Side-chain choices for a nanobody against an FMN-binding protein

The target is a pyridoxamine 5'-phosphate oxidase-like FMN-binding protein from Planctomycetota: MGILMTDTGLAKSIVRAARSASLGTIEPDGGPFVSLVTVAATSGSDPESVPTVLMLLSGLARHTKNLNANASASLLLAEAPSGTSGEPLAAARVTLVGTVKKLESGSDAEARAVFLDAHPSAELYAGFGDFAIYEFSITTAHLVAGFGRIETVSADQL

The starting binder is a nanobody: QLQLVETGGGLVKPGGSLRLSCVVSGFPVSLALMAWVRQAPGKELEWVSSIVAIEDVTYYEDSVKGRFTISTDNAKNTLYLQMSSLKPEDTAVYYCARSSYRGGRLIPLHWGQGTQVTVSS

In silico complex, binder last:
Amino acid sequence: MGILMTDTGLAKSIVRAARSASLGTIEPDGGPFVSLVTVAATSGSDPESVPTVLMLLSGLARHTKNLNANASASLLLAEAPSGTSGEPLAAARVTLVGTVKKLESGSDAEARAVFLDAHPSAELYAGFGDFAIYEFSITTAHLVAGFGRIETVSADQL
Amino acid sequence: QLQLVETGGGLVKPGGSLRLSCVVSGFPVSLALMAWVRQAPGKELEWVSSIVAIEDVTYYEDSVKGRFTISTDNAKNTLYLQMSSLKPEDTAVYYCARSSYRGGRLIPLHWGQGTQVTVSS
């Protein structure tokens, strides 16, 4: 008998540890678009709170224009590959489905600090006026673990 | 050690093209605000172009917009400036810089030794 994290616990761990993600957005013609973004989960001091996922995005970027037109989005988060295999699908991963909103610059100080703590290099460009914090609110999480385990959980279970 | 090495400069006629390269070590170009800046003889340092590669956004000074293209090759940790339709006023030493944007302006933090671009008949 080994000690294994529960599916909910593994999904929480992946979300809270993630520093990058594949972001899915909706194009003006309704088609899909996927891009790489840096992320930081809000974890706060309350482990019972549902995390959100923060991104620092430029208003000039294609994914950001998509989000401003249609807030529906997804994030694919992956655990780093373990062992020597390097097999791309060996690591656990979580797909988050939800919506994204732009935080107003007058009230985003705490979120900005959380993001910059996770990504100090972003301070180099965070001051451009076209950059803002975008907050992903999770509706569901779809976990695929490296042992063929598949689970869909609602956001309040995270 | 952070190191930036610019190459690709030279002498070209007006209307010509050059591609500048900047090989970076010690920091991933994809996570930085990377910039090209230039200094013409007797003039102050002038910002030319910037890129935030993770967001796939580029910025250009008005006088080079449409003529210059900034890009990165993240696998080679290399920054590029493709220059076309070159004019005599583009004559300068070009520097590759890791930069910060503060107080409404770009501040170079680290840069290389530069590469000379001369545009003349």
């Amino acid at each position: 008998m080994g000690i294994l994290m529960t599916d909910t616990g593994l999904a929480k761990s992946i979300v809270r540890a993630a520093r990058s993600a594949s972001l899915g957005t909706i194009e003006p013609d309704g088609g899909p678009f996927v891009s790489l973004v840096t992320v930081a989960a809000t974890s706060g001091s309350d482990p019972e709170s549902v995390p959100t996922v923060l991104m620092l995005l430029s208003g000039l970027a294609r994914h950001t224009k998509n989000l401003n037109a249609n807030a529906s989005a997804s994030l694919l988060l992956a655990e780093a590959p373990s062992g020597t295999s390097g097999e791309p699908l060996a690591a656990a991963r979580v797909t988050l489905v939800g919506t994204v909103k732009k935080l107003e610059s007058g009230s985003d100080a705490e979120a900005r600090a959380v993001f910059l703590d996770a990504h100090p290099s972003a301070e180099l460009y965070a001051g451009f006026g076209d950059f803002a914090i975008y907050e992903f609110s999770i509706t569901t999480a779809h976990l695929v673990a490296g042992f063929g385990r598949i689970e869909t959980v609602s956001a309040d279970q995270l | 050690q952070l190191q930036l090495v610019e190459t690709g400069g030279g002498l070209v006629k007006p209307g010509g093209s050059l591609r500048l390269s900047c090989v970076v070590s010690g920091f991933p170009v994809s996570l930085a605000l990377m910039a090209w800046v230039r200094q013409a003889p007797g003039k102050e340092l002038e910002w030319v172009s910037s890129i935030v590669a993770i967001e796939d956004v580029t910025y250009y000074e008005d006088s080079v917009k449409g003529r210059f293209t900034i890009s990165t090759d993240n696998a080679k940790n290399t920054l590029y400036l493709q220059m076309s339709s070159l004019k005599p006023e583009d004559t300068a030493v070009y520097y590759c810089a890791r930069s910060s944007y503060r107080g409404g302006r770009l501040i170079p933090l680290h840069w290389g030794q530069g590469t000379q671009v001369t545009v003349s008949s």

The site includes a target helix carrying Leu124 and Tyr125, followed by Phe128, Asp130 and Phe131. Beside them lie strand residues Leu36, Leu57 and Ser58 and a loop leading to His63. The binder meets this surface with its variable loops, CDR1, CDR2 and CDR3. Numbering is sequential along each chain and follows no antibody scheme.

All structures and binding effects here are computed, and none has been checked by experiment. Each design edits the running best, initially the starting binder, and is compared with it.

Design 1 makes S99R in CDR3, where serine only grazes target Leu124. Is it true that this leaves binding unaffected?

Prediction: No, binding drops, and the starting binder remains the running best. No reliable bound pose emerges, perhaps because the long, charged arginine is hard to accommodate here.

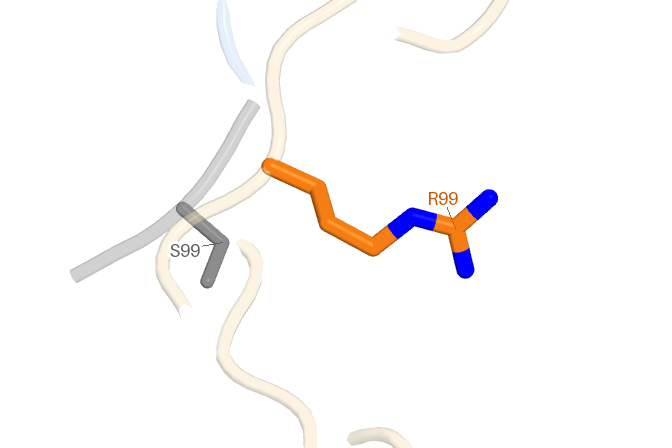
The binder's S99R edit, with the old side chain gray and the new one orange; target residues, where drawn in close-ups, are blue. These views use one predicted model apiece and draw its polar contacts as dashes; only those that persist from model to model count as bonds in the text.

Design 2 makes S100L at the next serine, which also just brushes target Leu124. Would you expect it to loosen the binder's hold?

Prediction: No, it tightens it greatly, and S100L is carried forward. Binder Leu100 packs against target Leu124, although binder Leu33 loses touch with target Tyr125. Leucine probably covers this nonpolar spot on the helix better than a small, polar serine can.

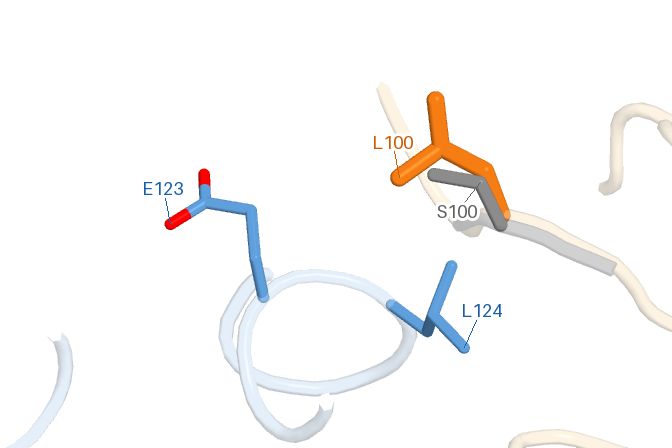
S100L beside target Glu123 and Leu124.

Design 3 makes E55N in CDR2. The glutamate lies against target Leu57, Ser58 and Phe131 and hydrogen-bonds to His63 and the Ser58 backbone. How does predicted affinity change?

Prediction: It falls, so the glutamate stays. Asparagine keeps the target Ser58 and Phe131 contacts but loses Leu57 and the His63 bond, and added packing elsewhere does not compensate. It is probably too short to reach both hydrogen-bond partners.

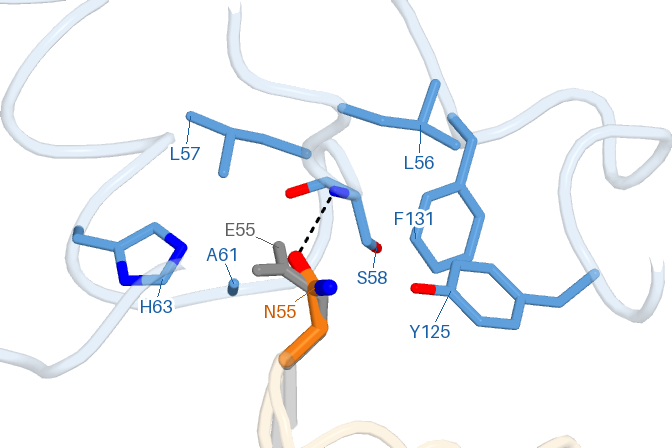
E55N among target Leu57, Ser58, His63 and Phe131.

Design 4 makes V52A in CDR2, where valine rests against target Tyr125 and Phe131. True or false: this costs the binder some binding.

Prediction: True, much is lost, and the edit is dropped. The model cannot place the binder with confidence. Alanine likely leaves a gap beside the aromatic rings.

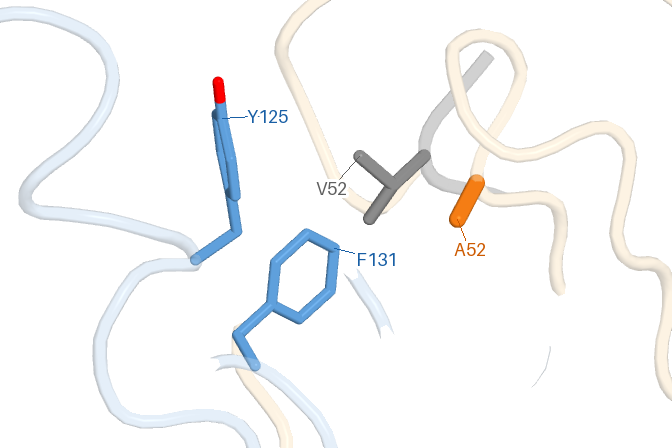
V52A beside target Tyr125 and Phe131.

Design 5 combines E55Y and R102F. Binder Glu55 bonds to target Ser58 and His63, while Arg102 in CDR3 has no consistent contact. What does the pair do to binding?

Prediction: It weakens binding sharply, and neither edit is kept. The tyrosine packs against target Val37, Leu57 and His63 and switches its hydrogen bonds to Thr38, while binder Phe102 finds no steady partner. The pose shifts, and binder Arg98 leaves target Leu124. The bulky tyrosine may displace the binder, but its effect is not isolated.

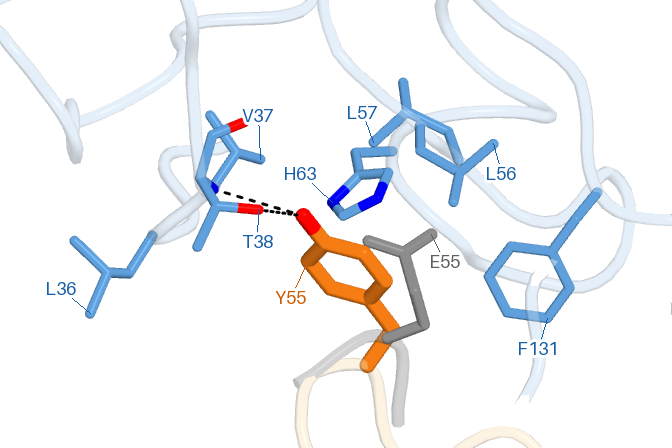
E55Y among target Val37, Thr38, Leu57 and His63.

Design 6 makes V57H in CDR2, where valine sits against target Ser58, Leu60 and Ala61. Is binding up, down or flat?

Prediction: Far down, so valine stays. No dependable pose is found. A larger, more polar ring may fit poorly against this target loop.

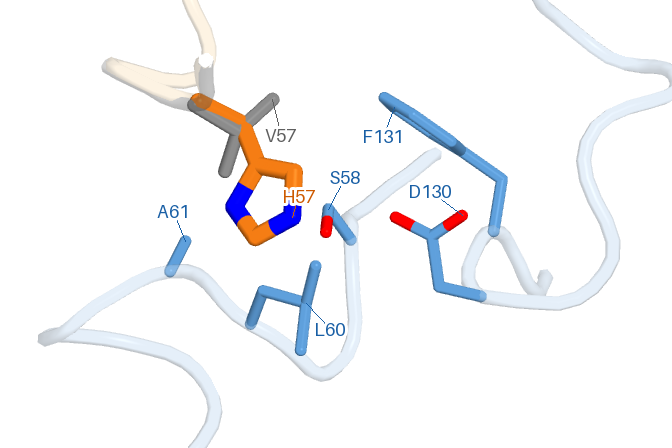
V57H overlaid on the earlier pose, near target Ser58, Leu60 and Ala61.

Design 7 pairs V52I with Y59G, both in CDR2. The valine touches target Tyr125 and Phe131, and the tyrosine hydrogen-bonds to target Asp130. Is it true that binding is unaffected?

Prediction: No, it drops steeply, and both edits are discarded. The binder's placement becomes uncertain. Glycine cannot supply the tyrosine's bond and isoleucine may crowd the target rings, so either could be responsible.

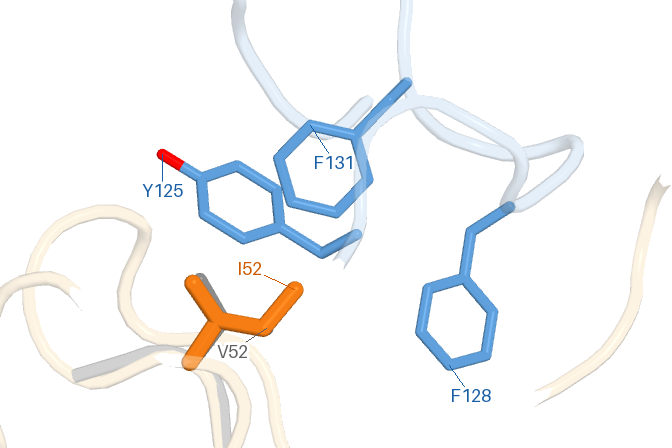
V52I overlaid on the earlier pose, near target Tyr125, Phe128 and Phe131.

Design 8 makes V52F and Y59N, again changing the partners of target Tyr125, Phe131 and Asp130. Would you expect a looser hold?

Prediction: Yes, much looser, and the running best stands. Without a trustworthy pose, the cause is open: phenylalanine may be too bulky, asparagine too short, or both.

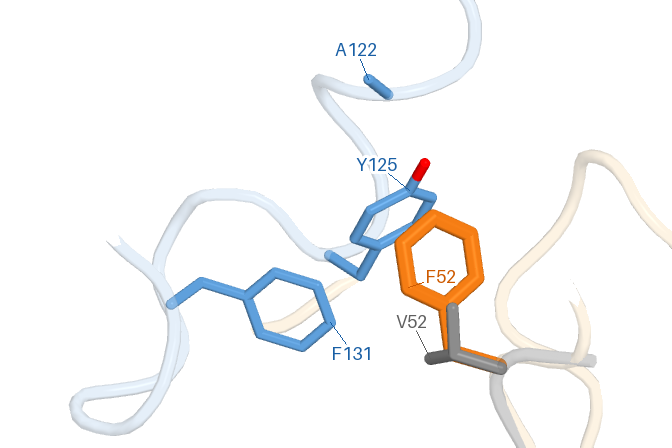
V52F overlaid on the earlier pose, near target Ala122, Tyr125 and Phe131.

Design 9 makes V57M, replacing the valine that meets target Ser58, Leu60 and Ala61. What happens to predicted affinity?

Prediction: It falls a long way, and the edit is set aside. No clear binding arrangement emerges. Since nonpolar methionine suffers as histidine does, valine's compact shape probably matters here.

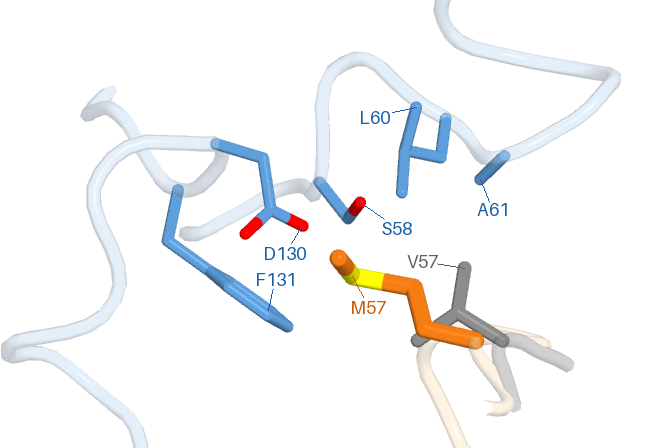
V57M overlaid on the earlier pose, near target Ser58, Leu60 and Ala61.

Design 10 makes Y101V in CDR3. The tyrosine lies on target Gly127 and Phe128, and its backbone hydrogen-bonds to that of target Leu124. True or false: the edit costs some binding.

Prediction: True, the loss is large, so tyrosine stays. The modelled pose is unreliable. Valine has the same backbone groups but probably cannot replace the ring's broad packing surface.

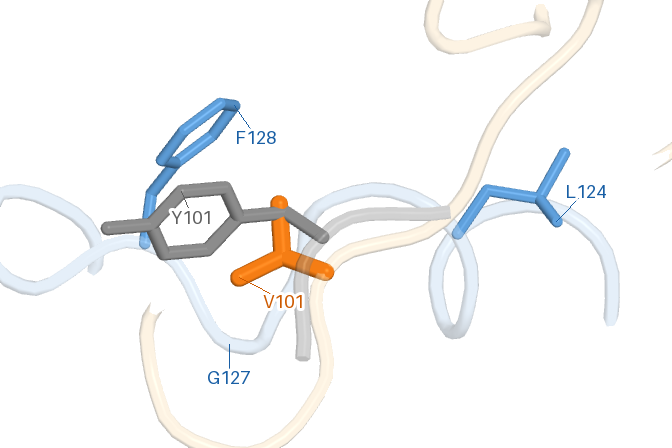
Y101V beside target Leu124, Gly127 and Phe128.

Design 11 makes S30L in CDR1, at a serine with no lasting target contact. What does this do to binding?

Prediction: It strengthens binding, and S30L joins S100L in the running best. The leucine has no lasting contact either, though binder Val57 now reaches target Phe131. The contacts offer no direct explanation for the gain.

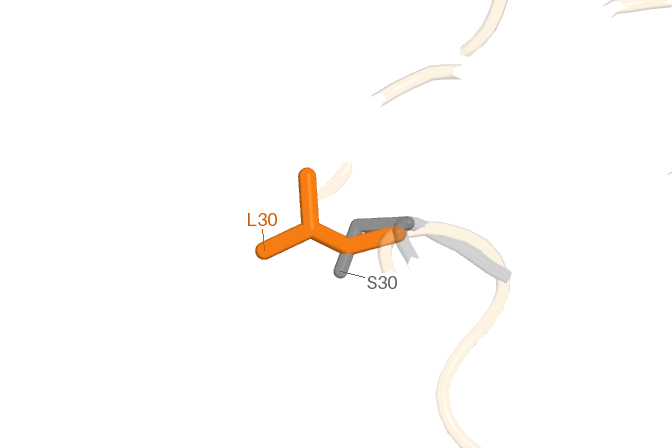
The binder's S30L edit.

Design 12 makes D56E in CDR2, where aspartate does not steadily touch the target. Is binding up, down or flat?

Prediction: Flat, and the running best is unchanged. Glutamate keeps the charge and likewise lacks a regular partner, which may be why the extra length matters little.

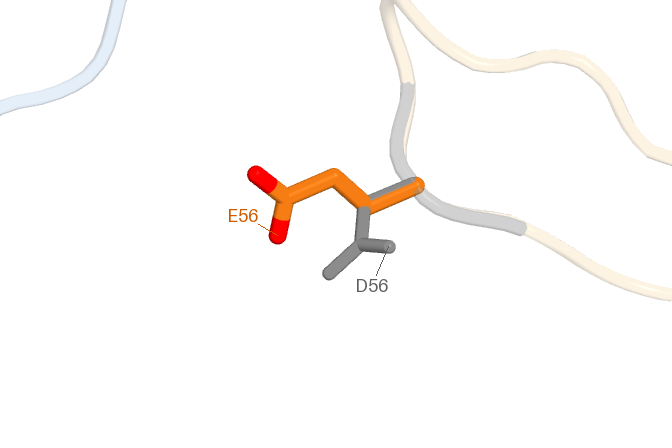
The binder's D56E edit.

Design 13 makes L100K, replacing the leucine packed against target Leu124. Is it true that binding is unaffected?

Prediction: No, it drops, so leucine stays. Lysine still touches target Leu124, but the running best's salt bridge from binder Arg102 to target Glu123 disappears. A charged side chain probably suits this nonpolar spot less well.

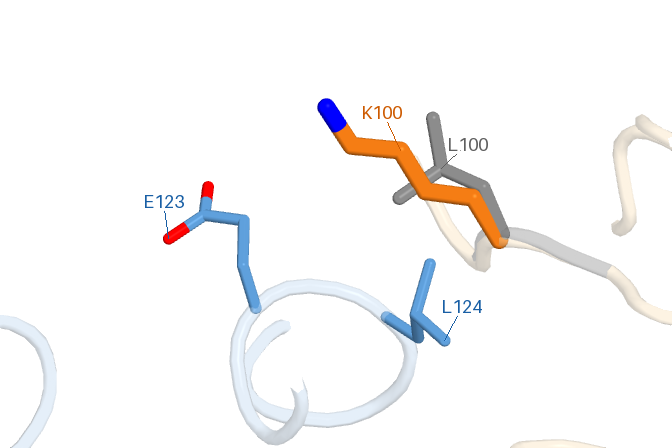
L100K beside target Glu123 and Leu124.

Design 14 combines E55M and V57H. The glutamate bonds to target Ser58 and His63, and the valine contacts target Ser58, Leu60, Ala61 and Phe131. Would you expect the hold to loosen?

Prediction: Yes, severely, and neither edit is kept. No convincing pose results. Methionine cannot reproduce glutamate's hydrogen bonds, but V57H is already damaging alone, so the share due to E55M is unknown.

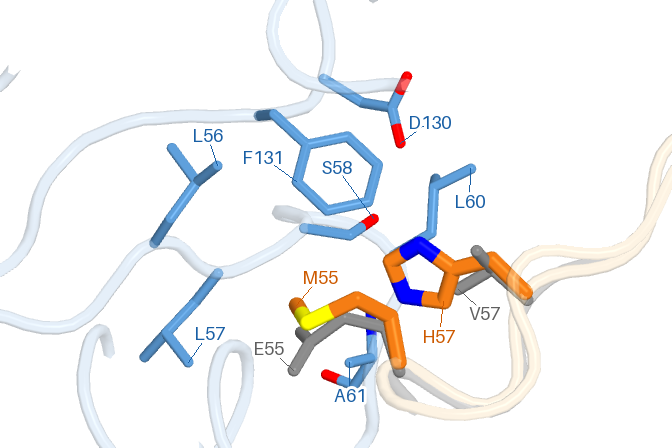
E55M and V57H overlaid on the earlier pose, near target Ser58, Leu60, Ala61 and Phe131.

Design 15 combines V52L and E55H. The valine meets target Tyr125 and Phe131, and the glutamate links target Ser58 and His63. How does predicted affinity respond?

Prediction: It falls sharply, and both edits are dropped. The bound position is poorly defined. Leucine may crowd the aromatic rings, and histidine may miss glutamate's bonds, but the effects cannot be separated.

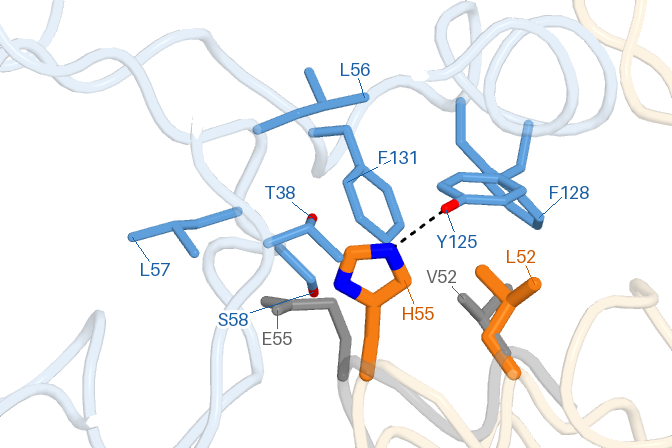
V52L and E55H among target Leu57, Ser58, Tyr125 and Phe131.

Design 16 pairs A32S in CDR1 with L106T in CDR3. The alanine lightly touches target Leu124 and Tyr125, and the leucine has no persistent contact. True or false: the pair costs some binding.

Prediction: False, it gains binding, and both edits are kept. Serine retains the light contacts, and threonine makes no steady ones. Binder Ile54 picks up target Leu36, while binder Arg102 loses its salt bridge to target Glu123. These changes do not clearly explain the gain, and neither edit can be credited alone.

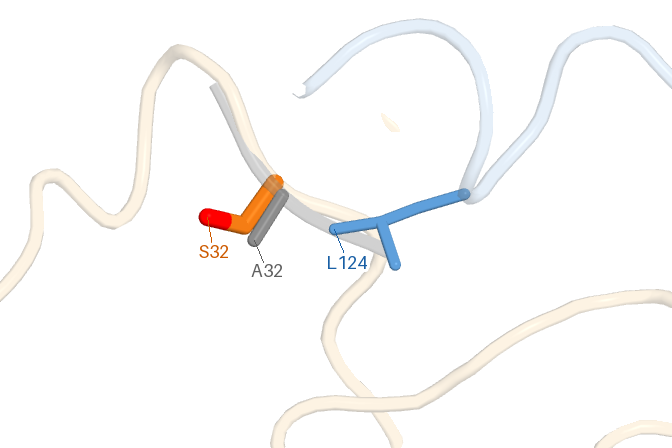
A32S beside target Leu124.

The best design overall carries S30L, A32S, S100L and L106T. It has a confidently modelled interface and is predicted to bind far better than the start: QLQLVETGGGLVKPGGSLRLSCVVSGFPVLLSLMAWVRQAPGKELEWVSSIVAIEDVTYYEDSVKGRFTISTDNAKNTLYLQMSSLKPEDTAVYYCARSLYRGGRTIPLHWGQGTQVTVSS

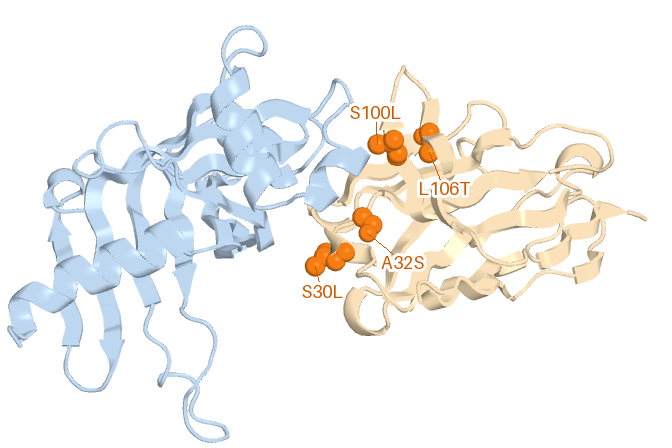
The final complex, with the target pale blue, the binder pale orange and side chains that differ from the start as orange spheres.

Against this target, the predictions favor nonpolar cover for the helix and the loop after it: leucine at binder position 100 on target Leu124, and tyrosine at 101 on target Gly127 and Phe128. Binder Leu33 and Arg98 add packing on target Leu124, and the backbone of binder Leu31 bonds to target Ser121.

In CDR2 they favor compact valines, at 52 against target Tyr125 and Phe131 and at 57 against target Ser58, Leu60 and Ala61, with glutamate at 55 linking the target's Ser58 backbone and His63. Binder Tyr59 bonds to target Asp130 and seems worth keeping, though it is never edited alone. The predictions argue against shrinking binder residues 52, 55 or 101, enlarging 57, or placing arginine at 99 or lysine at 100. Positions with little direct contact, such as binder residues 30 and 56, appear to leave more room for change.